The target is the ribosome hibernation promoting factor Hpf from Oleiagrimonas sp.

Target sequence: MQLNVTGHHIEVTESLRDYINSKFERLERHFDKVTSVNVILNVEKHDQKAEATLNLKGNKIFAEAINGDMYASIDALIDKLDRQICKHKEKITDHHRSEGGLKKQEQIEDQI

Starting nanobody, numbered sequentially like the target: EVQLVESGGGLVQAGGSLRLSCVASGIDISDDFLAWYRQPPGNERDWVATIYLRKTWYADSVKGRFTVSRDNAKNTLYLQMNSLEPEDTATYYCWDWDNKIWGQGTLVTVSS

Backbone model:
């Protein structure tokens, strides 16, 4: 997974970058089809905004969150992305069910 | 059946110390993102600290005073709070990001 972090009006410290890297690595373990992530952090007045675009095979997922603390914004962002990844995974699963049913779905997972 | 239970809160004078515990049941938390949040009276829930594997992150307001740790054998998350200030008064919650579970909270009151 390729991860890029950009800051606007905020220094992306080593601690903050490491937090983001660790959270997205954990997200990738939940859904291994994520190929790249572009994270943008923005500070404007009192808003700590975190947004991300995830590239999945054949799809993009976008989310954003605003809080008073950037770490809290990143947590909220990741929660939204996780929900969208789960929804995308269900859509892919429904496609496979249409073609081959439930058994095909289970056999894809059993190799692991 | 799956739950997080915080304990260790109470009344303490400024400059004092407390250790909070969060015991997990029905899940293994050893490979999870675990966090402490706090909700001051009449305010929103604020992020305090996160631990993942051997990495830790802290809010600026608590850095150097609070230490998050975990005992995997006891399936327990800890927050050691030193040099407590009246502004640390809040209900403290543990959060398992991976399983999306909050504890019920433990009240910490710091008197001047």
């Amino acid at each position: 997974m390729q991860l890029n972090v950009t800051g606007h009006h905020i220094e992306v410290t080593e601690s903050l970058r490491d937090y983001i890297n660790s959270k997205f690595e954990r997200l990738e373990r939940h859904f291994d089809k994520v190929t790249s992530v572009n994270v943008i952090l923005n500070v404007e007045k009192h808003d700590q905004k975190a947004e991300a675009t995830l590239n999945l095979k054949g799809n993009k997922i976008f989310a954003e969150a605003i809080n008073g603390d950037m770490y809290a914004s990143i947590d909220a962002l990741i929660d939204k992305l996780d929900r969208q990844i789960c929804k995308h995974k269900e859509k892919i699963t429904d496609h496979h069910r249409s073609e081959g049913g439930l058994k095909k779905q289970e056999q894809i997972e059993d190799q692991i | 059946e799956v739950q997080l239970v915080e304990s260790g809160g109470g009344l303490v004078q400024a400059g004092g110390s407390l250790r909070l515990s969060c015991v997990a049941s029905g899940i293994d938390i050893s490979d999870d993102f675990l966090a402490w949040y706090r909700q001051p009276p009449g305010n929103e829930r604020d992020w305090v600290a996160t631990i993942y594997l051997r990495k830790t992150w802290y809010a600026d307001s608590v850095k150097g005073r609070f230490t998050v740790s975990r005992d995997n054998a006891k399936n327990t998350l800890y927050l050691q709070m030193n040099s407590l200030e009246p502004e640390d008064t809040a209900t403290y919650y543990c959060w398992d990001w991976d399983n999306k579970i909050w504890g019920q909270g433990t009240l910490v009151t710091v008197s001047s």

All structures and effects of swaps described here came from computational prediction, not from measurement.

## Variant 1: D31Q

D31Q, in CDR1, was predicted to stabilize the complex, and the variant became the incumbent. Both residues hydrogen-bonded to the target's R26 through the backbone, which needs no particular side chain. Elsewhere, binder W57 gained packing against target S15, while binder W97 lost its packing against R26. These shifts did not clearly explain the gain.

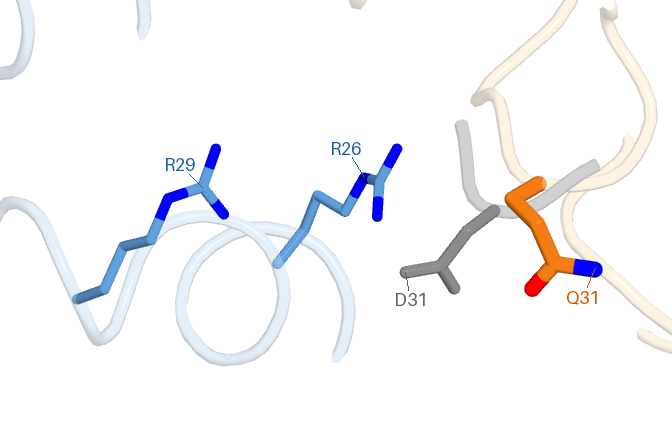
D31Q near target R26 and R29, with the old side chain gray, the new one orange and target residues blue. Throughout, dashed lines are the polar contacts of just the one model drawn; the text counts only contacts that most of the models share.

## Variant 2: D32N+F33N

The CDR1 pair D32N+F33N was predicted to be very harmful. In the incumbent, D32 formed a salt bridge with target R26, and F33 lay against target S22, K23 and R26. The asparagines removed both a charge and an aromatic ring, and the variant could not be placed with confidence.

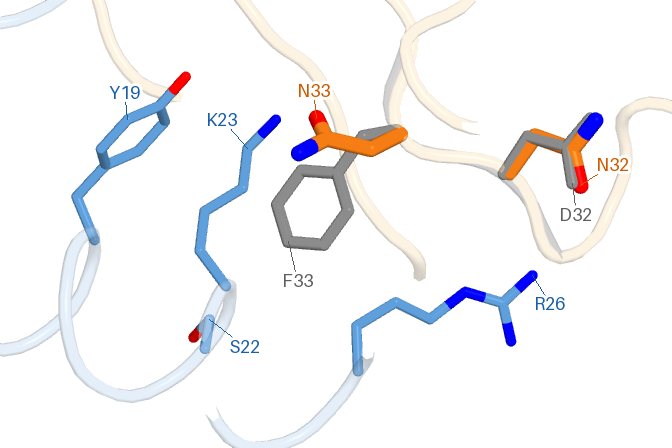
D32N+F33N, overlaid on the incumbent's pose, with target Y19, S22, K23 and R26.

## Variant 3: F33L+Y52V

F33L+Y52V was predicted to destabilize the complex severely. Binder F33 and the CDR2 residue Y52 had both rested on target S22 and R26. Leucine and valine are hydrophobic but lack a broad, flat face, which may be why no reliable pose emerged.

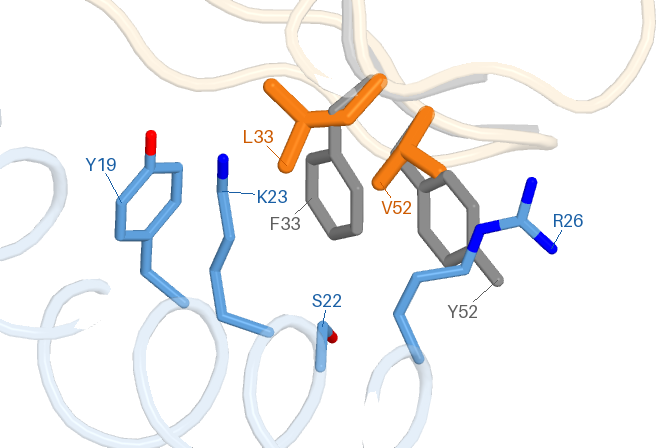
F33L+Y52V, overlaid on the incumbent's pose, with target Y19, S22, K23 and R26.

## Variant 4: D32F+F33M

With D32F+F33M, the prediction was again for great harm, and the binding geometry was uncertain. The salt bridge to target R26 was no longer possible, and flexible methionine replaced the ring at 33. Putting a phenylalanine one position earlier evidently did not compensate.

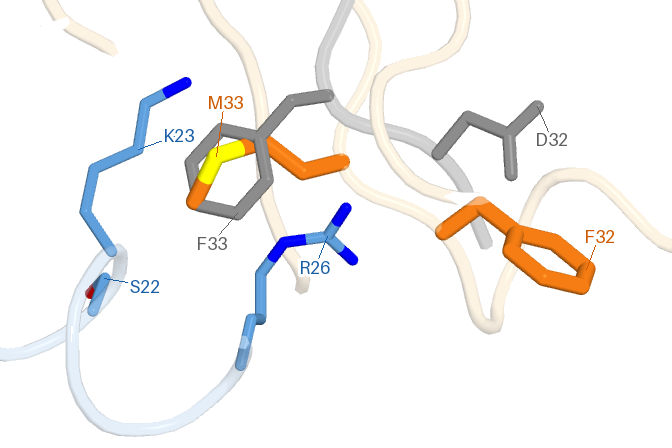
D32F+F33M beside target S22, K23 and R26.

## Variant 5: F33G

F33G alone was predicted to destabilize the complex greatly, leaving no dependable pose. Glycine offers no side chain to cover target S22, K23 and R26, and it also loosens the backbone. This single swap showed that the predicted complex depended on position 33.

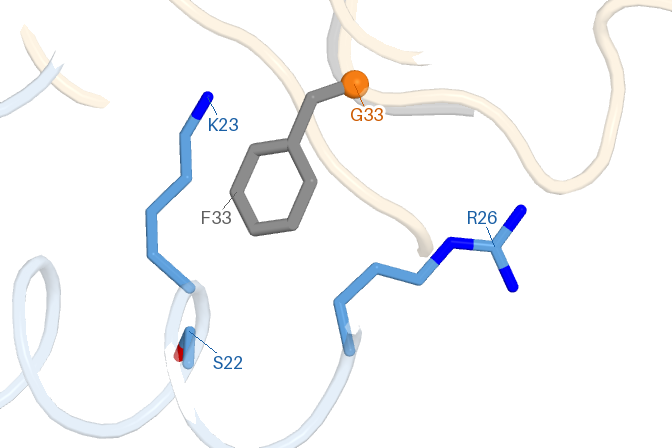
F33G, overlaid on the incumbent's pose, with target S22, K23 and R26.

## Variant 6: K55R

K55R, in CDR2, was predicted to be very harmful. The lysine had packed against target D18, formed a salt bridge with it and hydrogen-bonded to target S22. Arginine keeps the charge with a wider, flatter tip, yet this variant found no convincing placement. The contacts did not reveal why.

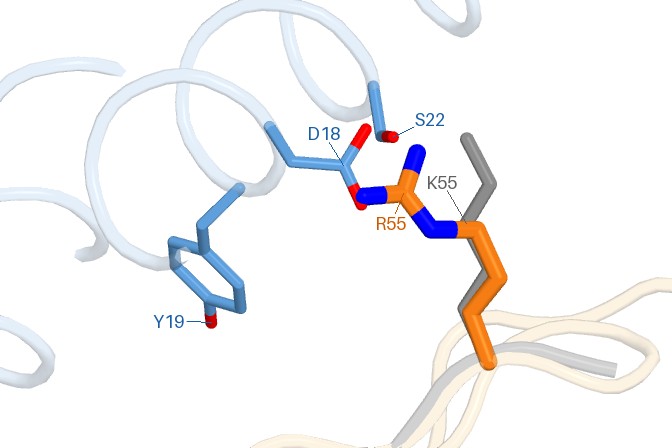
K55R, overlaid on the incumbent's pose, with target D18, Y19 and S22.

## Variant 7: F33Y+W57Y

F33Y+W57Y was predicted to destabilize the complex sharply, and its pose was unresolved. W57, in CDR2, had touched target S15, D18, Y19 and Y71 and hydrogen-bonded to the S15 backbone. Tyrosine may have been too small to span that patch, or the added hydroxyl at 33 may have fitted poorly.

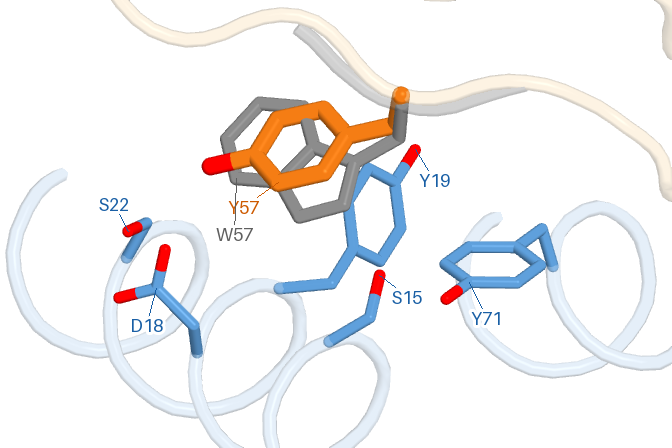
W57Y, overlaid on the incumbent's pose, with target S15, D18, Y19, S22 and Y71.

## Variant 8: T50I+K55R

The CDR2 pair T50I+K55R was predicted to stabilize the complex greatly and became the incumbent. Like the threonine before it, I50 packed against target Y19. R55 kept the hydrogen bond to target S22 but exchanged the contacts with D18 for a salt bridge to E25. Binder F33 now also reached target Y19, and framework residue W47 gained a hydrogen bond to target D69.

Only T50I separated this variant from variant 6, so isoleucine made the difference when arginine was present. Its larger, fully nonpolar side chain probably suited the Y19 ring better. Whether arginine added anything over lysine remained untested.

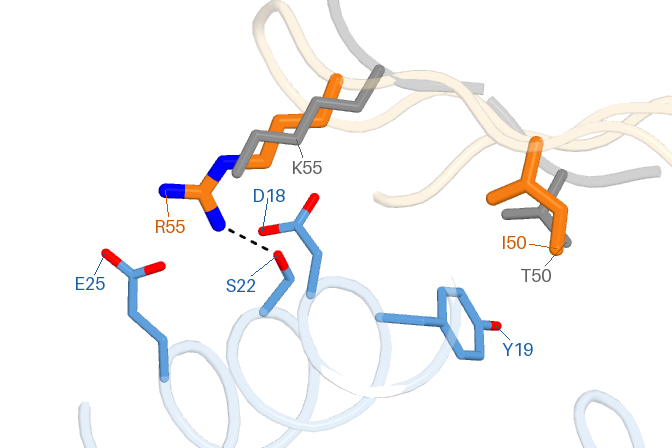
T50I+K55R among target D18, Y19, S22 and E25.

## Variant 9: R55S

R55S was predicted to be harmful. The arginine's links to target S22 and E25 disappeared, and the nanobody adopted a different pose, with S55 against target I61 and hydrogen-bonded to Q84 and the F62 backbone. A short, neutral side chain apparently could not secure the original site.

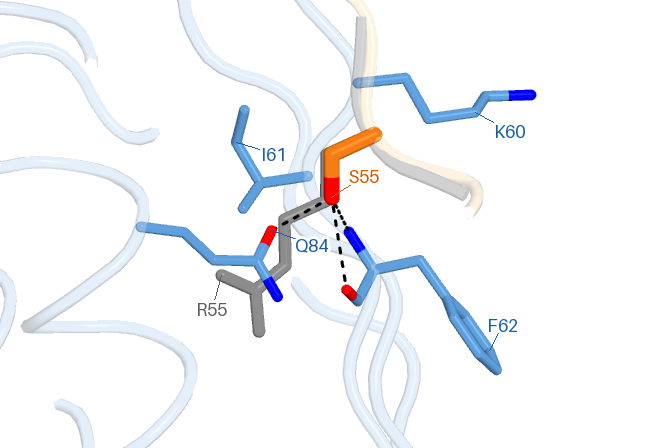
R55S, with the old binder overlaid on the new pose, near target K60, I61, F62 and Q84.

## Variant 10: Q31Y+Y52H

For Q31Y+Y52H, a large destabilization was predicted. Y31 made a backbone hydrogen bond to target R26, which Q31 by now only grazed. H52, however, merely brushed target S22, where tyrosine had packed against both S22 and R26. That lost packing was the likelier cause, though neither swap was tested alone.

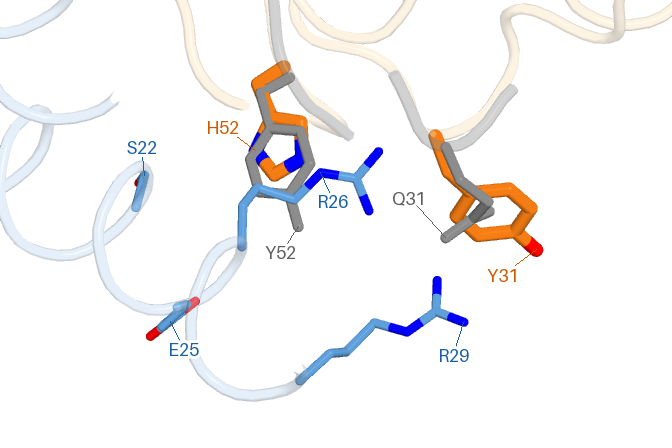
Q31Y+Y52H beside target S22, E25, R26 and R29.

## Variant 11: F33Y+D98Y

F33Y+D98Y was predicted to be very harmful, with no trustworthy pose. F33 had been nestled among target Y19, S22, K23 and R26, where a hydroxyl might be hard to accommodate. D98, in CDR3, had formed a salt bridge with R26 that tyrosine could not replace.

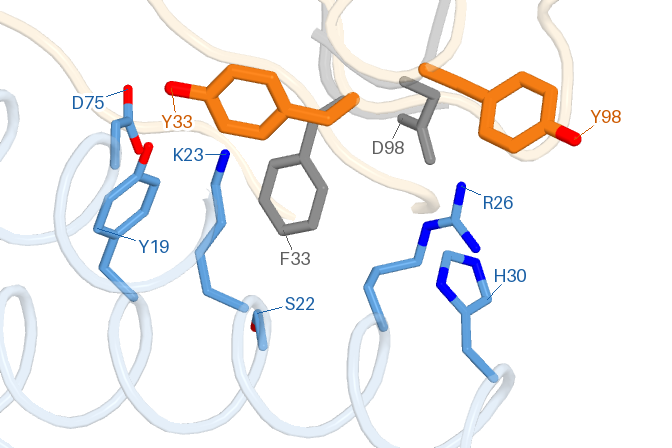
F33Y+D98Y, overlaid on the incumbent's pose, with target Y19, K23, R26, H30 and D75.

## Variant 12: I50L+Y52W

I50L+Y52W was predicted to destabilize the complex severely, and its arrangement was uncertain. Leucine moved the branch point of the side chain facing target Y19, while tryptophan enlarged the ring over target S22 and R26. Both remained hydrophobic, suggesting that shape mattered at one or both positions.

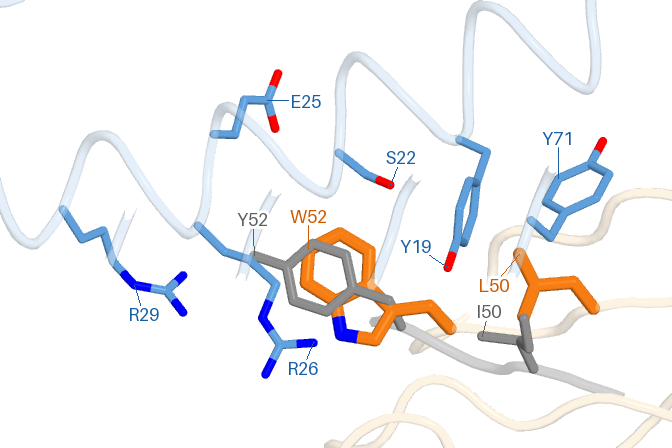
I50L+Y52W near target Y19, S22, E25 and R26.

## Variant 13: W97H+K100R

The CDR3 pair W97H+K100R was predicted to destabilize the complex. W97 had packed against target K23, I78 and D79 and hydrogen-bonded to D79, whereas the smaller histidine made only glancing contacts. R100 preserved the lysine's salt bridge to D79 but lay near the like charge of target R83. Binder W57 also lost its packing on target S15. Poorer packing, repulsion or both could have been responsible.

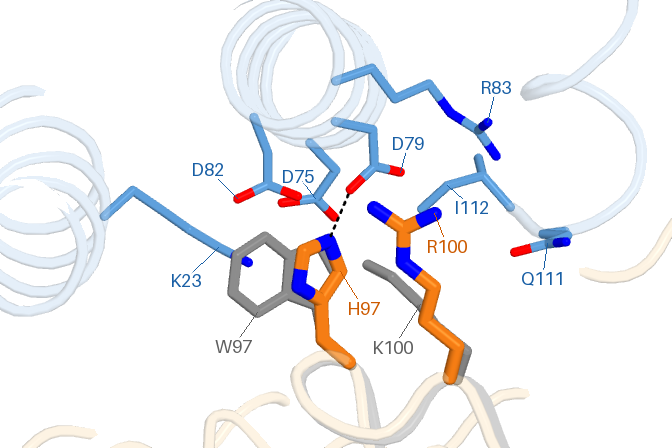
W97H+K100R among target K23, D75, D79, D82 and R83.

## Variant 14: D32H+F33Y

Great harm was predicted for D32H+F33Y, which yielded no reliable placement. D32 had only slight contact with target R26 in this incumbent, so suspicion fell more on disturbing F33's packing. Tyrosine at 33 had now fared badly with three different partners, but had not been tried by itself.

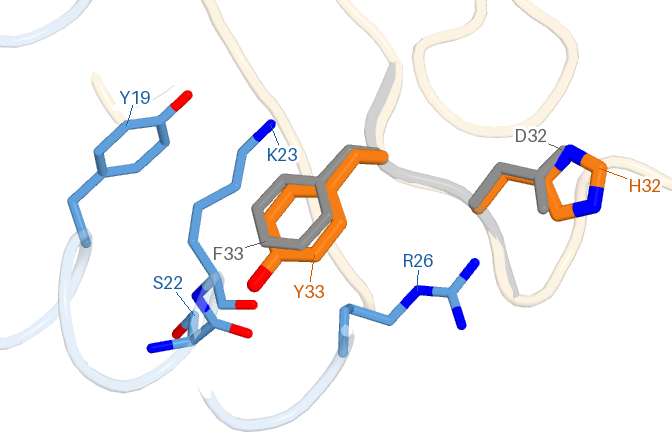
D32H+F33Y, overlaid on the incumbent's pose, with target Y19, S22, K23 and R26.

## Variant 15: Y52F+D98G

Y52F+D98G was predicted to be strongly destabilizing, and the pose was left in doubt. Phenylalanine retained the ring that had rested on target S22 and R26, losing just the hydroxyl. Glycine removed D98's salt bridge to R26 and made CDR3 more flexible. The two effects could not be separated.

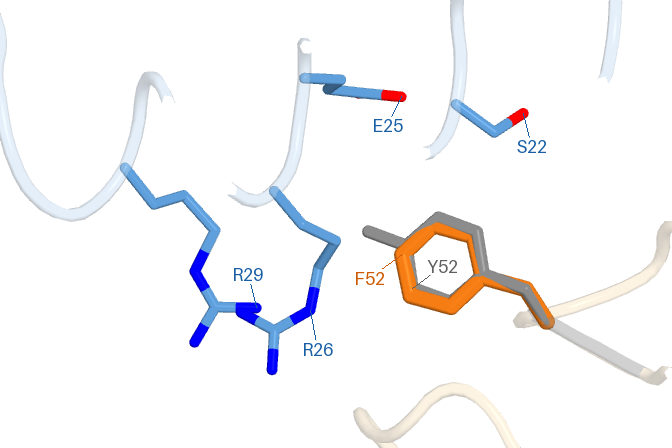
Y52F, overlaid on the incumbent's pose, with target S22, E25, R26 and R29.

## Variant 16: F33W+Y52D

F33W+Y52D was predicted to be very harmful, with no credible pose. Both original rings had packed against target S22 and R26. Tryptophan may have crowded the site at 33, while aspartate gave up the ring at 52 and could have been repelled by target E25.

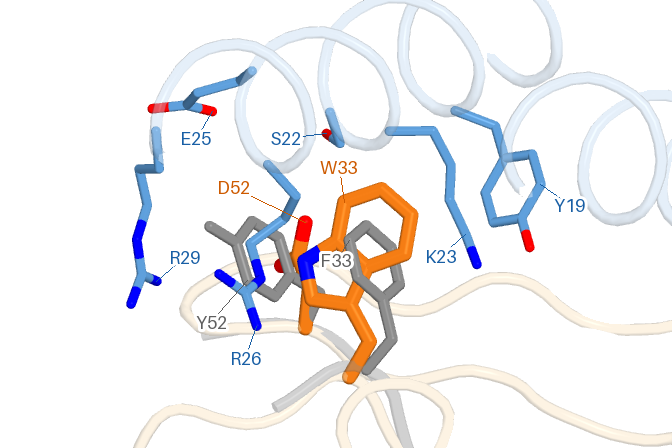
F33W+Y52D, overlaid on the incumbent's pose, with target Y19, S22, K23, E25 and R26.

## Variant 17: W97R+D98Y

W97R+D98Y was predicted to destabilize the complex greatly, and no clear binding mode emerged. Arginine might pair with target D79, but would poorly mimic tryptophan against I78 and would bring a positive charge near K23. Tyrosine again removed the acid that had paired with target R26.

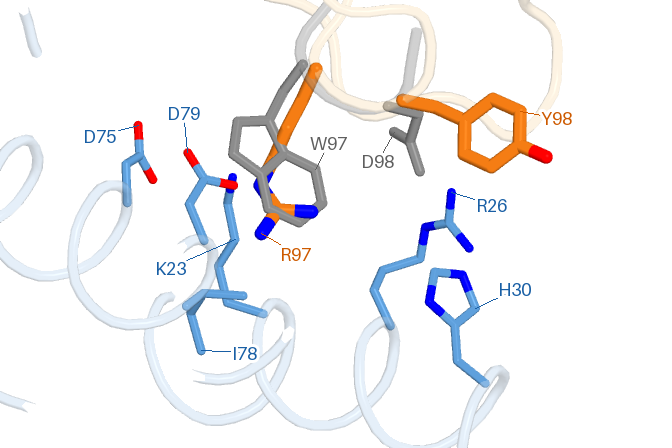
W97R+D98Y, overlaid on the incumbent's pose, with target K23, R26, I78 and D79.

## Variant 18: D32G+L53K

D32G+L53K was predicted to be helpful and became the incumbent. Position 32 only skimmed target R26 before and after. In CDR2, L53 had made no consistent target contact, whereas K53 formed a salt bridge with E25. That new charge pair was a plausible source of the gain, although glycine may also have contributed.

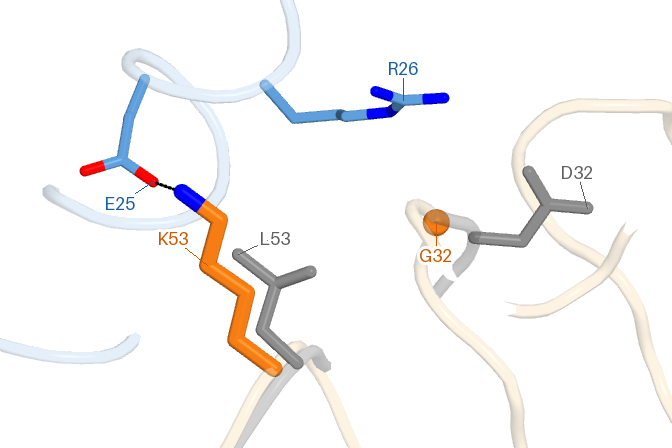
D32G+L53K beside target E25 and R26.

## What the predictions favor

Variant 18 was the best design overall, carrying D31Q+D32G+T50I+L53K+K55R. Its interface was confidently modelled, and its complex was predicted to be far more stable than the starting one.

Final sequence: EVQLVESGGGLVQAGGSLRLSCVASGIDISQGFLAWYRQPPGNERDWVAIIYKRRTWYADSVKGRFTVSRDNAKNTLYLQMNSLEPEDTATYYCWDWDNKIWGQGTLVTVSS

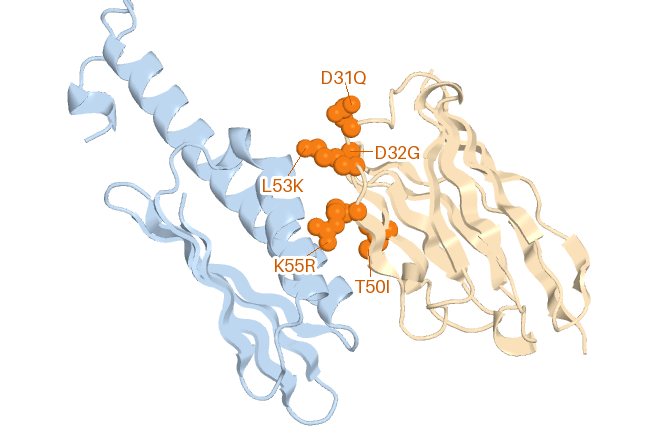
The whole final complex, with the target pale blue, the binder pale orange and side chains that differ from the start as orange spheres.

The predictions favored close packing on the target's helices. Binder F33 covered target Y19, S22, K23 and R26, with isoleucine at 50 against Y19 and tyrosine at 52 over S22 and R26. Tryptophan at 57 spanned the patch from target S15 to Y71, and tryptophan at 97 met K23, L27 and I78. Framework W47 engaged target D69 and Y71.

Around this core, the favored design matched charges. Binder K53 paired with target E25, R55 with D18 in the final model, K100 with D79, and D98 with R26. Position 31 bonded through its backbone, and position 32 could do without a side chain in the final design.

The predictions argued against stripping the side chain from 33, putting serine at 55, or using arginine at 55 with threonine at 50. Every variant that altered 33, 52, 57, 97 or 98 also fared worse, even with similar side chains, though nearly all of that evidence came from paired swaps.